# A nanobody against a helix-turn-helix domain protein from Marivirga tractuosa

The target, a helix-turn-helix domain protein from Marivirga tractuosa: MLGQFYLSIVEELLKEYFADVLKEVRLEKGLTQQKLCDLANMERVVLSRIERKISFPSIPTLFRLCVVLGIKPSEIVKKVESRQNKA

The starting nanobody, numbered sequentially along its chain: QVQLQESGGGLVMTGGSLRLSCAVSGRTSSIIVMAWFRQAPGKEREFVSGMLWRKDLTYSADSVKDRFTISRDKTKNTVYLQMNSLKPEDTAVYYCAAKINLLSLGGLGPEGFDYWGQGTQVTVSS

Predicted complex (target, then binder):
């Protein structure tokens, strides 16, 4: 159905946008994936799958990452929304 | 800032095939979804087939899914609609459309697309 196709597009692209934004913020803070995971007390494979656009983080995982990165979850979401309009 | 030009329409017999082309120019990097719509006389414009610009994710309306295939040629910035096993009810003006805003109102309906070609007539005779 067309509506299901639209939803799958939205989900696919949001995973891509989130992965890109997260990686940008991580690199701005000068952190490797391993260092971020050490600080967030999470497995590296979890972060790797997110940055490889394979999975999307849960809300708790997003908040945990944001605490370590020193950024508001709302700002991450704002950056993700803004990415759809890059030319 | 995206320009779309359709070609390839014409008259064809029932059971025949046509390939429509849509030449895409301008700020093509801003495109998220490309789609074909059609409008038959007295009817509203309807979605036919669509694809993500940068990925191999496609969808065709149920009425055409086994007969029509959307594709693109990255080297030419051209989108195609391969139309096989054509029926008289496929007679319509076919439009190429581009969506640049993922979360805009309208979704994948006509109001959700930002740029349109001029249309190309496809007529399927008995």
């Amino acid at each position: 159905m067309l509506g299901q196709f639209y939803l799958s597009i939205v989900e696919e692209l949001l995973k891509e946008y989130f992965a890109d934004v997260l990686k940008e913020v991580r690199l701005e803070k000068g952190l490797t994936q391993q260092k971020l995971c050490d600080l967030a007390n999470m497995e590296r494979v979890v972060l790797s799958r997110i940055e490889r656009k394979i999975s999307f983080p849960s809300i708790p995982t997003l908040f945990r990452l944001c605490v370590v990165l020193g950024i508001k979850p709302s700002e991450i979401v704002k950056k993700v929304e803004s990415r759809q309009n890059k030319a | 800032q995206v320009q779309l030009q359709e070609s390839g329409g014409g008259l064809v017999m029932t059971g025949g095939s046509l390939r429509l082309s849509c030449a895409v120019s301008g700020r093509t990097s801003s495109i998220i979804v490309m789609a074909w719509f059609r409008q038959a006389p007295g009817k509203e414009r309807e979605f036919v087939s669509g694809m993500l610009w940068r990925k191999d994710l496609t969808y065709s309306a149920d009425s055409v899914k086994d007969r029509f295939t959307i594709s693109r040629d990255k080297t030419k910035n051209t989108v195609y609609l391969q139309m096989n096993s054509l029926k008289p009810e496929d007679t319509a003006v076919y439009y190429c459309a581009a969506k640049i805003n993922l979360l805009s109102l309208g979704g994948l309906g006509p109001e959700g697309f930002d740029y349109w070609g001029q249309g190309t007539q496809v007529t399927v005779s008995s």

All structures and binding outcomes described here were predicted by computation, and none was measured.

## CDR3 and its neighbours along the target helix

The first variant carried the binder replacements S30T, L52I, L102I and L108P, and it was disfavored by the calculation relative to the starting design. It gave no reliable bound structure. In the starting design, binder L52 lay on target I9 and L13, L102 on target V10, L13 and Q84, and L108 on target L2, F5 and Y6. Altering these leucines together may have spoiled the hydrophobic fit. The starting design remained the reference, the best so far and the parent of the next variant.

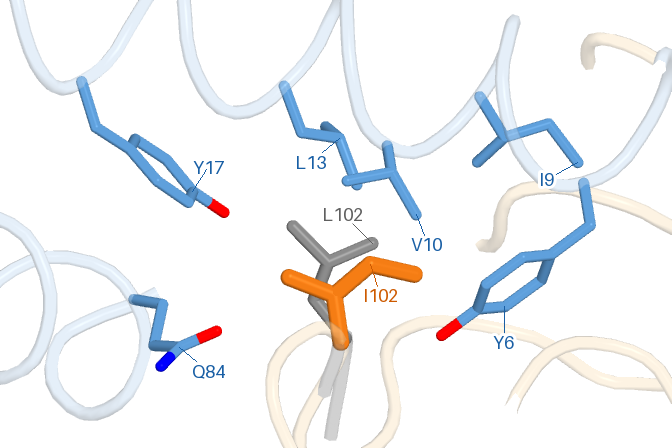
Binder L102I near target Y6, V10, L13 and Q84, with the old side chain gray, the new one orange and the target's residues blue. Each close-up shows one of several predicted models, with close polar atoms joined by dashes; only those that persist from model to model count as bonds in the text.

With L52M and L102W, the nanobody was expected to be a far stronger binder. Tryptophan kept the backbone hydrogen bond to target Y6 and the packing on V10 and L13, extended to L14, Y17 and V80, and hydrogen-bonded to the backbone of E81. Its broad ring and NH group plausibly suited a nonpolar surface edged by backbone carbonyls. Binder M52 added contact with target E12, and CDR1 engaged target L13, N85 and A87, although binder K55 lost its salt bridge to target E16. Both replacements entered the new reference.

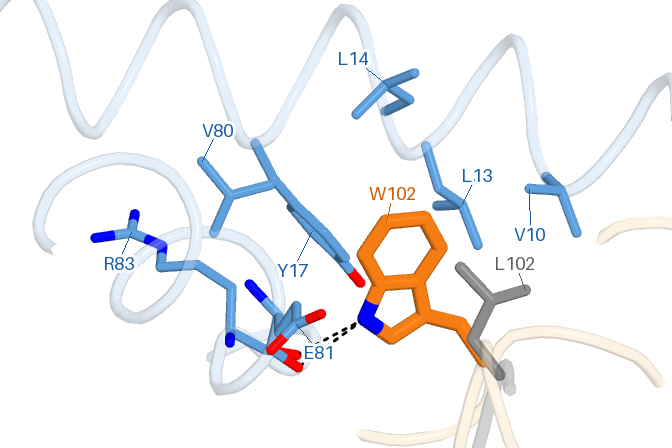
Binder L102W with target V10, L13, L14, Y17, V80 and E81.

S104N was predicted to be tolerated. Serine and asparagine alike only grazed target Y6, so little seemed to depend on this CDR3 side chain. Binder K99 lost its packing on that tyrosine without evident cost, and the reference was kept.

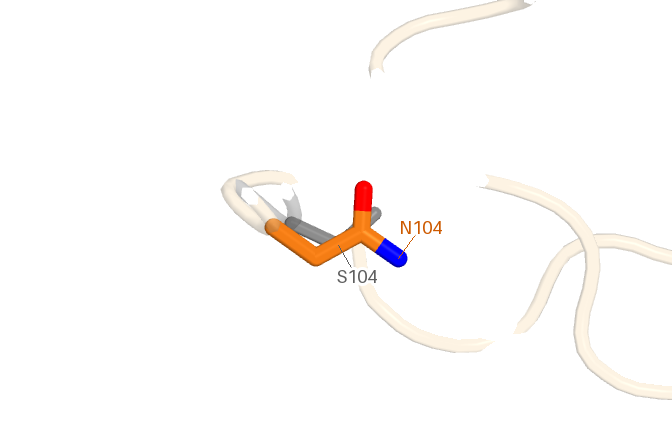
Binder S104N, with no target residue near enough to be drawn.

## CDR2 and the two ends of the target chain

The pair Y59D and L103I was inferior by the score and was discarded. Binder Y59 had covered target M1, L2 and F5 while hydrogen-bonding to the backbone of L2. Aspartate kept the bond but packed only on F5, whereas I103 met target E81 just as leucine had. A small, charged group on a nonpolar patch was the likelier liability.

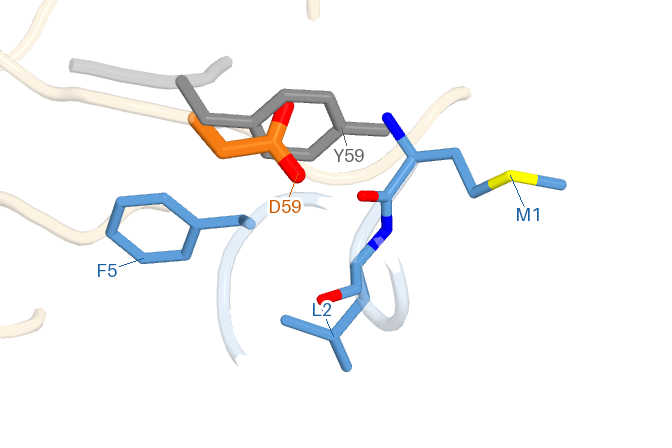
Binder Y59D beside target M1, L2 and F5.

Combining S29D with Y59H left the prediction essentially unchanged, and the reference stood. Histidine reproduced the tyrosine's packing on target M1, L2 and F5 and its hydrogen bond, suggesting that another flat ring could serve. In CDR1, binder residue 29 shifted its contact from target A87 to K86.

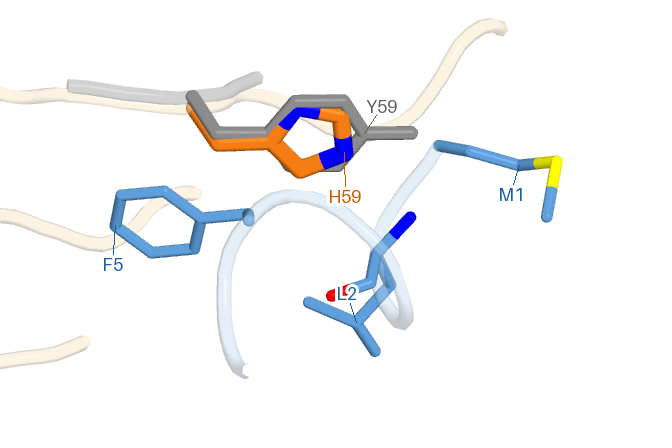
Binder Y59H beside target M1, L2 and F5.

A variant bearing S29I, S30L, Y59F and S104D also scored level with the reference and was not adopted. Phenylalanine covered the same target residues as tyrosine but, lacking a hydroxyl, made no hydrogen bond to L2. The ring therefore appeared to matter more than the bond. Binder I29 rested on target K86 and A87, L30 brushed target Q84 and N85, and D104 stayed at the margin of target Y6.

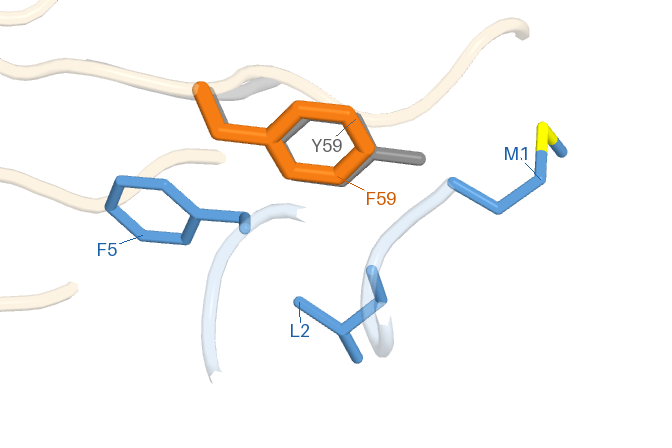
Binder Y59F beside target M1, L2 and F5.

R54Y together with G107N was predicted to be damaging. Binder R54 had formed a salt bridge with target E16 and a hydrogen bond with N85, whereas tyrosine merely packed on N85. Asparagine gave up the glancing contact of binder G107 with target Y6. Backbone hydrogen bonds from binder I31 to target N85 and from binder W102 to target Y6 also disappeared. Either the lost charge or a disturbed CDR3 could have been responsible, and neither replacement was kept.

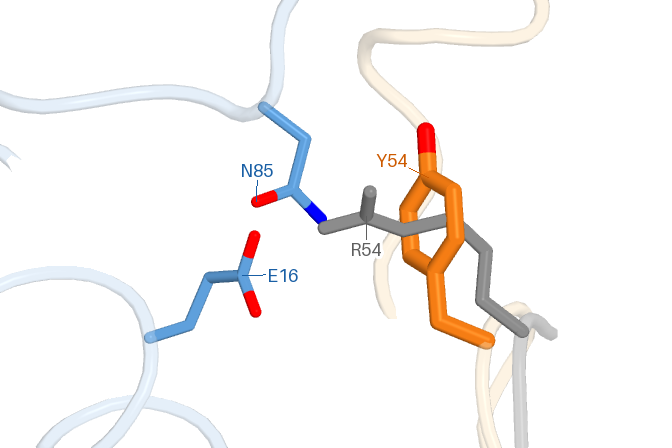
Binder R54Y with target E16 and N85.

The calculation favored the next variant, which combined M51S, L57R, I100V and L105P. Binder L57 had packed on target F5 and S8; arginine instead hydrogen-bonded to S8 and formed a salt bridge with E12, complementing the polar side of the helix. Binder K55 gained packing on E12, while binder V33 and M52 lost packing on target I9 and L13, respectively. The other replaced positions had little or no target contact before or after. Arginine was thus the most visible explanation, though its effect was not isolated, and all four replacements passed into the reference.

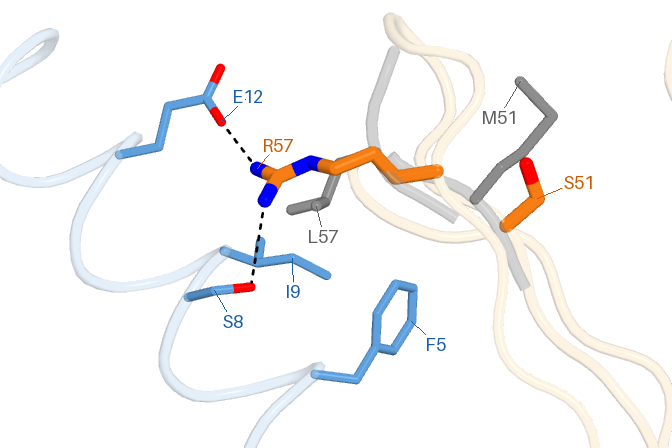
Binder L57R and M51S with target F5, S8, I9 and E12.

## The hydrophobic face of the helix

G50L, T58N, V100P and L108M together gave what was expected to be a much weaker binder. Binder L50 now pressed on target F5, which glycine had scarcely reached, while M108 held target L2 and Y6 but lost F5. Binder N58 remained peripheral, P100 lost a faint contact with target Q84, and CDR1 withdrew from target L13 and A87. Crowding around F5 or a proline-constrained CDR3 may have outweighed the restored salt bridge between binder K55 and target E16. The variant was dropped.

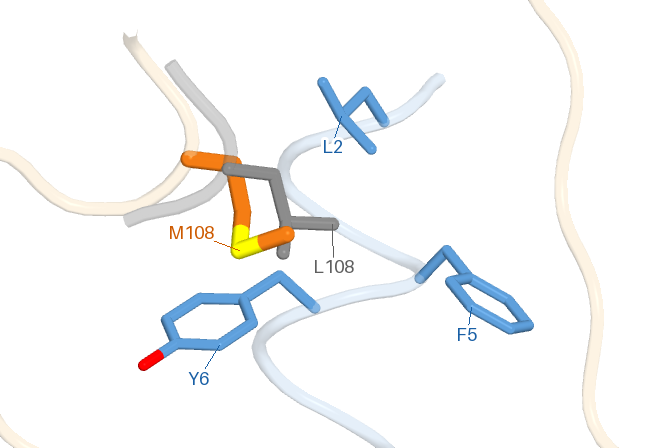
Binder L108M with target L2, F5 and Y6.

The lone reversion W102L was inferior by the score. Leucine still packed on target V10, L13 and L14, and its backbone bonded to Y6 and Q84, but it reached neither Y17 nor V80 and lost the hydrogen bond to E81. CDR1 also loosened. This isolated the value of tryptophan, which stayed in the reference, and suggested that the site rewarded a side chain able to span the target's N-terminal and C-terminal helices.

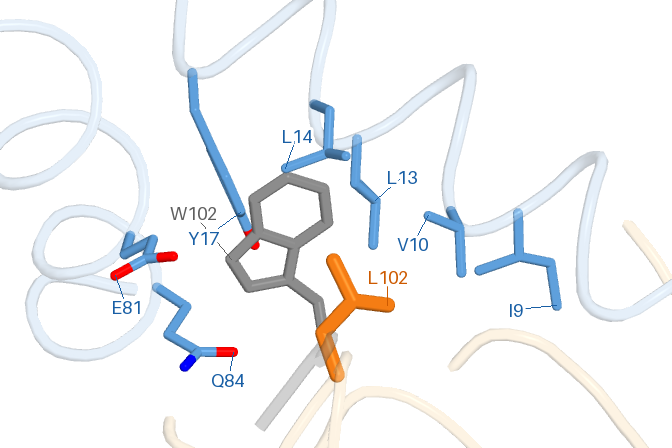
Binder W102L with target V10, L13, L14, Y17, E81 and Q84.

K99R was disfavored by the calculation, so lysine was retained. Arginine preserved the packing on target Y6 and added a hydrogen bond to it, and binder V33 gained contact with the same tyrosine. These contacts did not explain the decline.

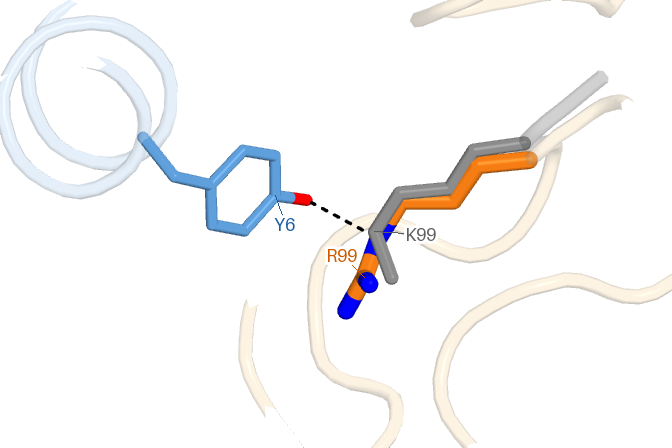
Binder K99R next to target Y6.

V33I with S51M made no appreciable difference to the score. Binder V33 had only skimmed target I9, whereas isoleucine packed on both Y6 and I9, and the restored M51 lightly touched target F5. The extra nonpolar contact brought no predicted gain, and the reference did not change.

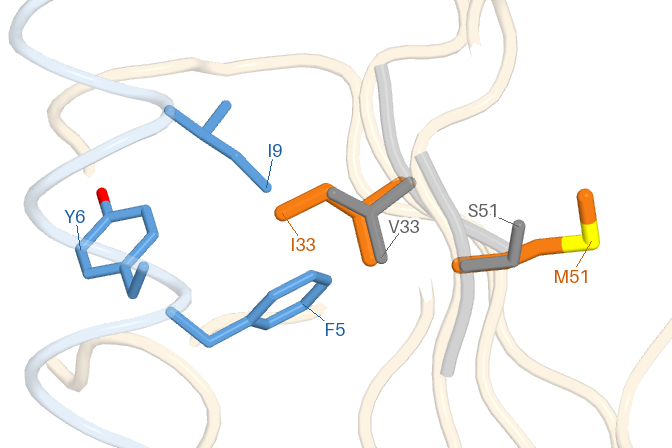
Binder V33I and S51M with target F5, Y6 and I9.

## The acidic edge and the flanking contacts

The combination of R54P and Y59F was predicted to be severely damaging and was set aside. Proline packed on target L13 but gave up arginine's bonds to E16 and N85, and neighbouring binder K55 lost its packing and salt bridge with target E12. Phenylalanine again lacked the hydrogen bond to target L2. Because Y59F had been tolerated in an earlier combination, suspicion fell on the proline, which removed a charge and may have reshaped CDR2.

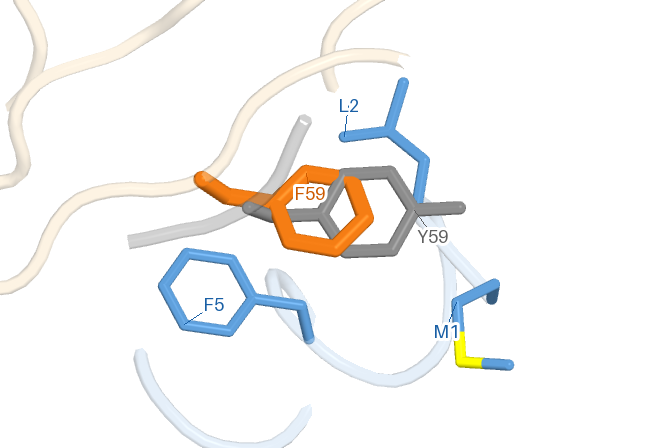
Binder Y59F over target M1, L2 and F5.

On its own, L103I was neither favored nor disfavored, and leucine stayed. The side chain moved from target E81 to V10, while binder W102 picked up packing on E81 and a hydrogen bond to the backbone of target V80. This neutrality supported the view that aspartate had been the liability in the earlier Y59D and L103I pair.

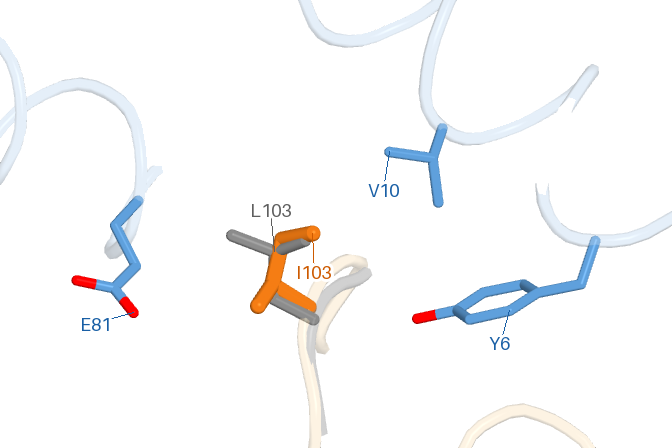
Binder L103I with target Y6, V10 and E81.

A nanobody carrying R54S and S104N was expected to be a weaker binder than the reference, which was retained. Serine made no lasting target contact, forfeiting the bonds to E16 and N85, and N104 only grazed target Y6. New contacts from binder I32 to target N85 and from binder W102 to the backbone of target R83 did not compensate. Since S104N alone had been neutral, the missing arginine was the probable cause.

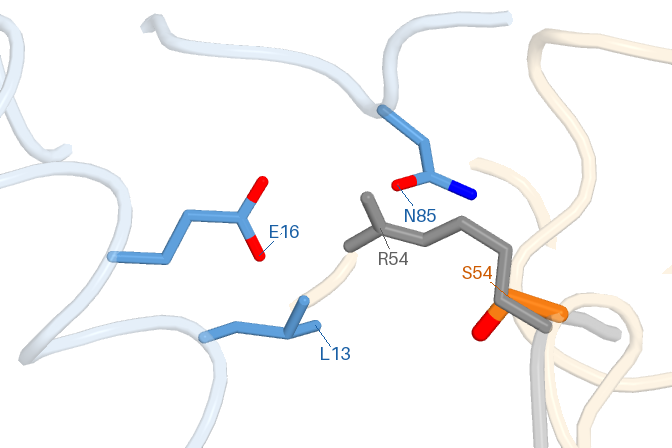
Binder R54S with target L13, E16 and N85.

Y59E was inferior by the score and was not carried forward. Glutamate still lay against target M1, L2 and F5 but lost the hydrogen bond to L2. Phenylalanine had lacked that bond too in a variant that scored level, so the penalty more likely came from replacing a ring with a carboxylate on a nonpolar patch.

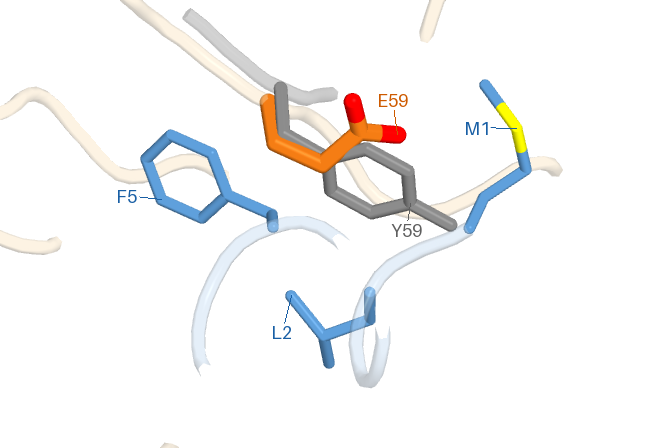
Binder Y59E beside target M1, L2 and F5.

## CDR3 between target Y6 and Q84

N101I was predicted to be advantageous and joined the reference. Asparagine had hydrogen-bonded to target Q84, which isoleucine hardly touched. However, binder V100 now packed on Q84, and binder W102 gained packing on target E81 and a hydrogen bond to the backbone of V80. The benefit may have been indirect, with the β-branched residue helping to seat the loop, although L103I had produced the same tryptophan contacts without a gain.

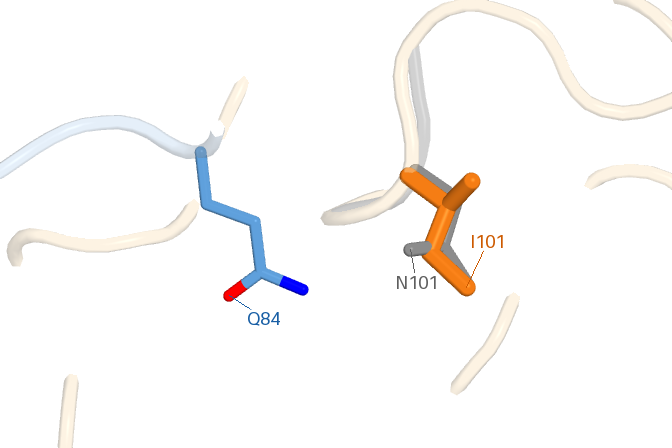
Binder N101I next to target Q84.

K99I combined with W102L was heavily disfavored by the calculation and was rejected. No dependable complex emerged, so the new contacts could not be read. Binder K99 had rested on target Y6, and W102 had spanned the surface from target V10 to E81. The tryptophan reversion alone had cost less in an earlier reference, suggesting that losing the lysine compounded the damage.

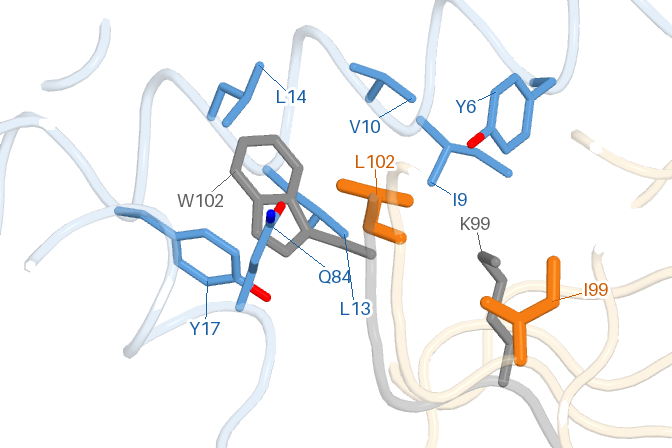
Binder W102L and K99I with target Y6, V10, L13, L14, Y17 and Q84.

## What the target asks of a binder

The best design overall carried M51S, L52M, L57R, I100V, N101I, L102W and L105P. It had a confidently modelled interface and was expected to be a far stronger binder than the starting nanobody.

Its sequence: QVQLQESGGGLVMTGGSLRLSCAVSGRTSSIIVMAWFRQAPGKEREFVSGSMWRKDRTYSADSVKDRFTISRDKTKNTVYLQMNSLKPEDTAVYYCAAKVIWLSPGGLGPEGFDYWGQGTQVTVSS

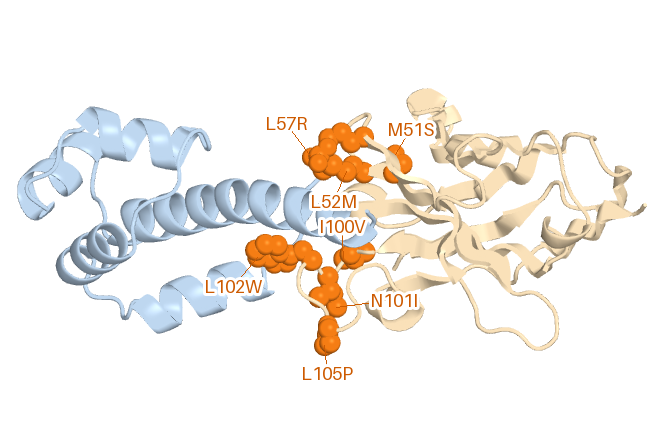
The final complex, with the target pale blue, the binder pale orange and the side chains that differ from the start as orange spheres.

The predictions favored a large aromatic anchor at binder position 102, where tryptophan covered target V10, L13, L14, Y17 and V80 and bonded to the backbone of V80 and E81. Beside it, they preferred isoleucine to asparagine at 101 and lysine to arginine at 99, and accepted leucine or isoleucine at 103. The target's nonpolar N-terminus suited a ring at binder position 59, whether tyrosine, histidine or phenylalanine, with binder F47 and L108 completing the packing there. Acidic target E12 and E16 were best met by positive side chains, namely binder R54, K55 and R57.

The calculation disfavored shrinking the tryptophan, placing an acid at binder position 59, and every variant that removed binder R54. Variants that altered binder L108 or introduced proline at 54 or 100 also fared poorly, though only in combinations that left the cause uncertain. Binder positions 29, 33 and 104 accepted change without predicted gain, and an additional contact did not by itself signal a better design.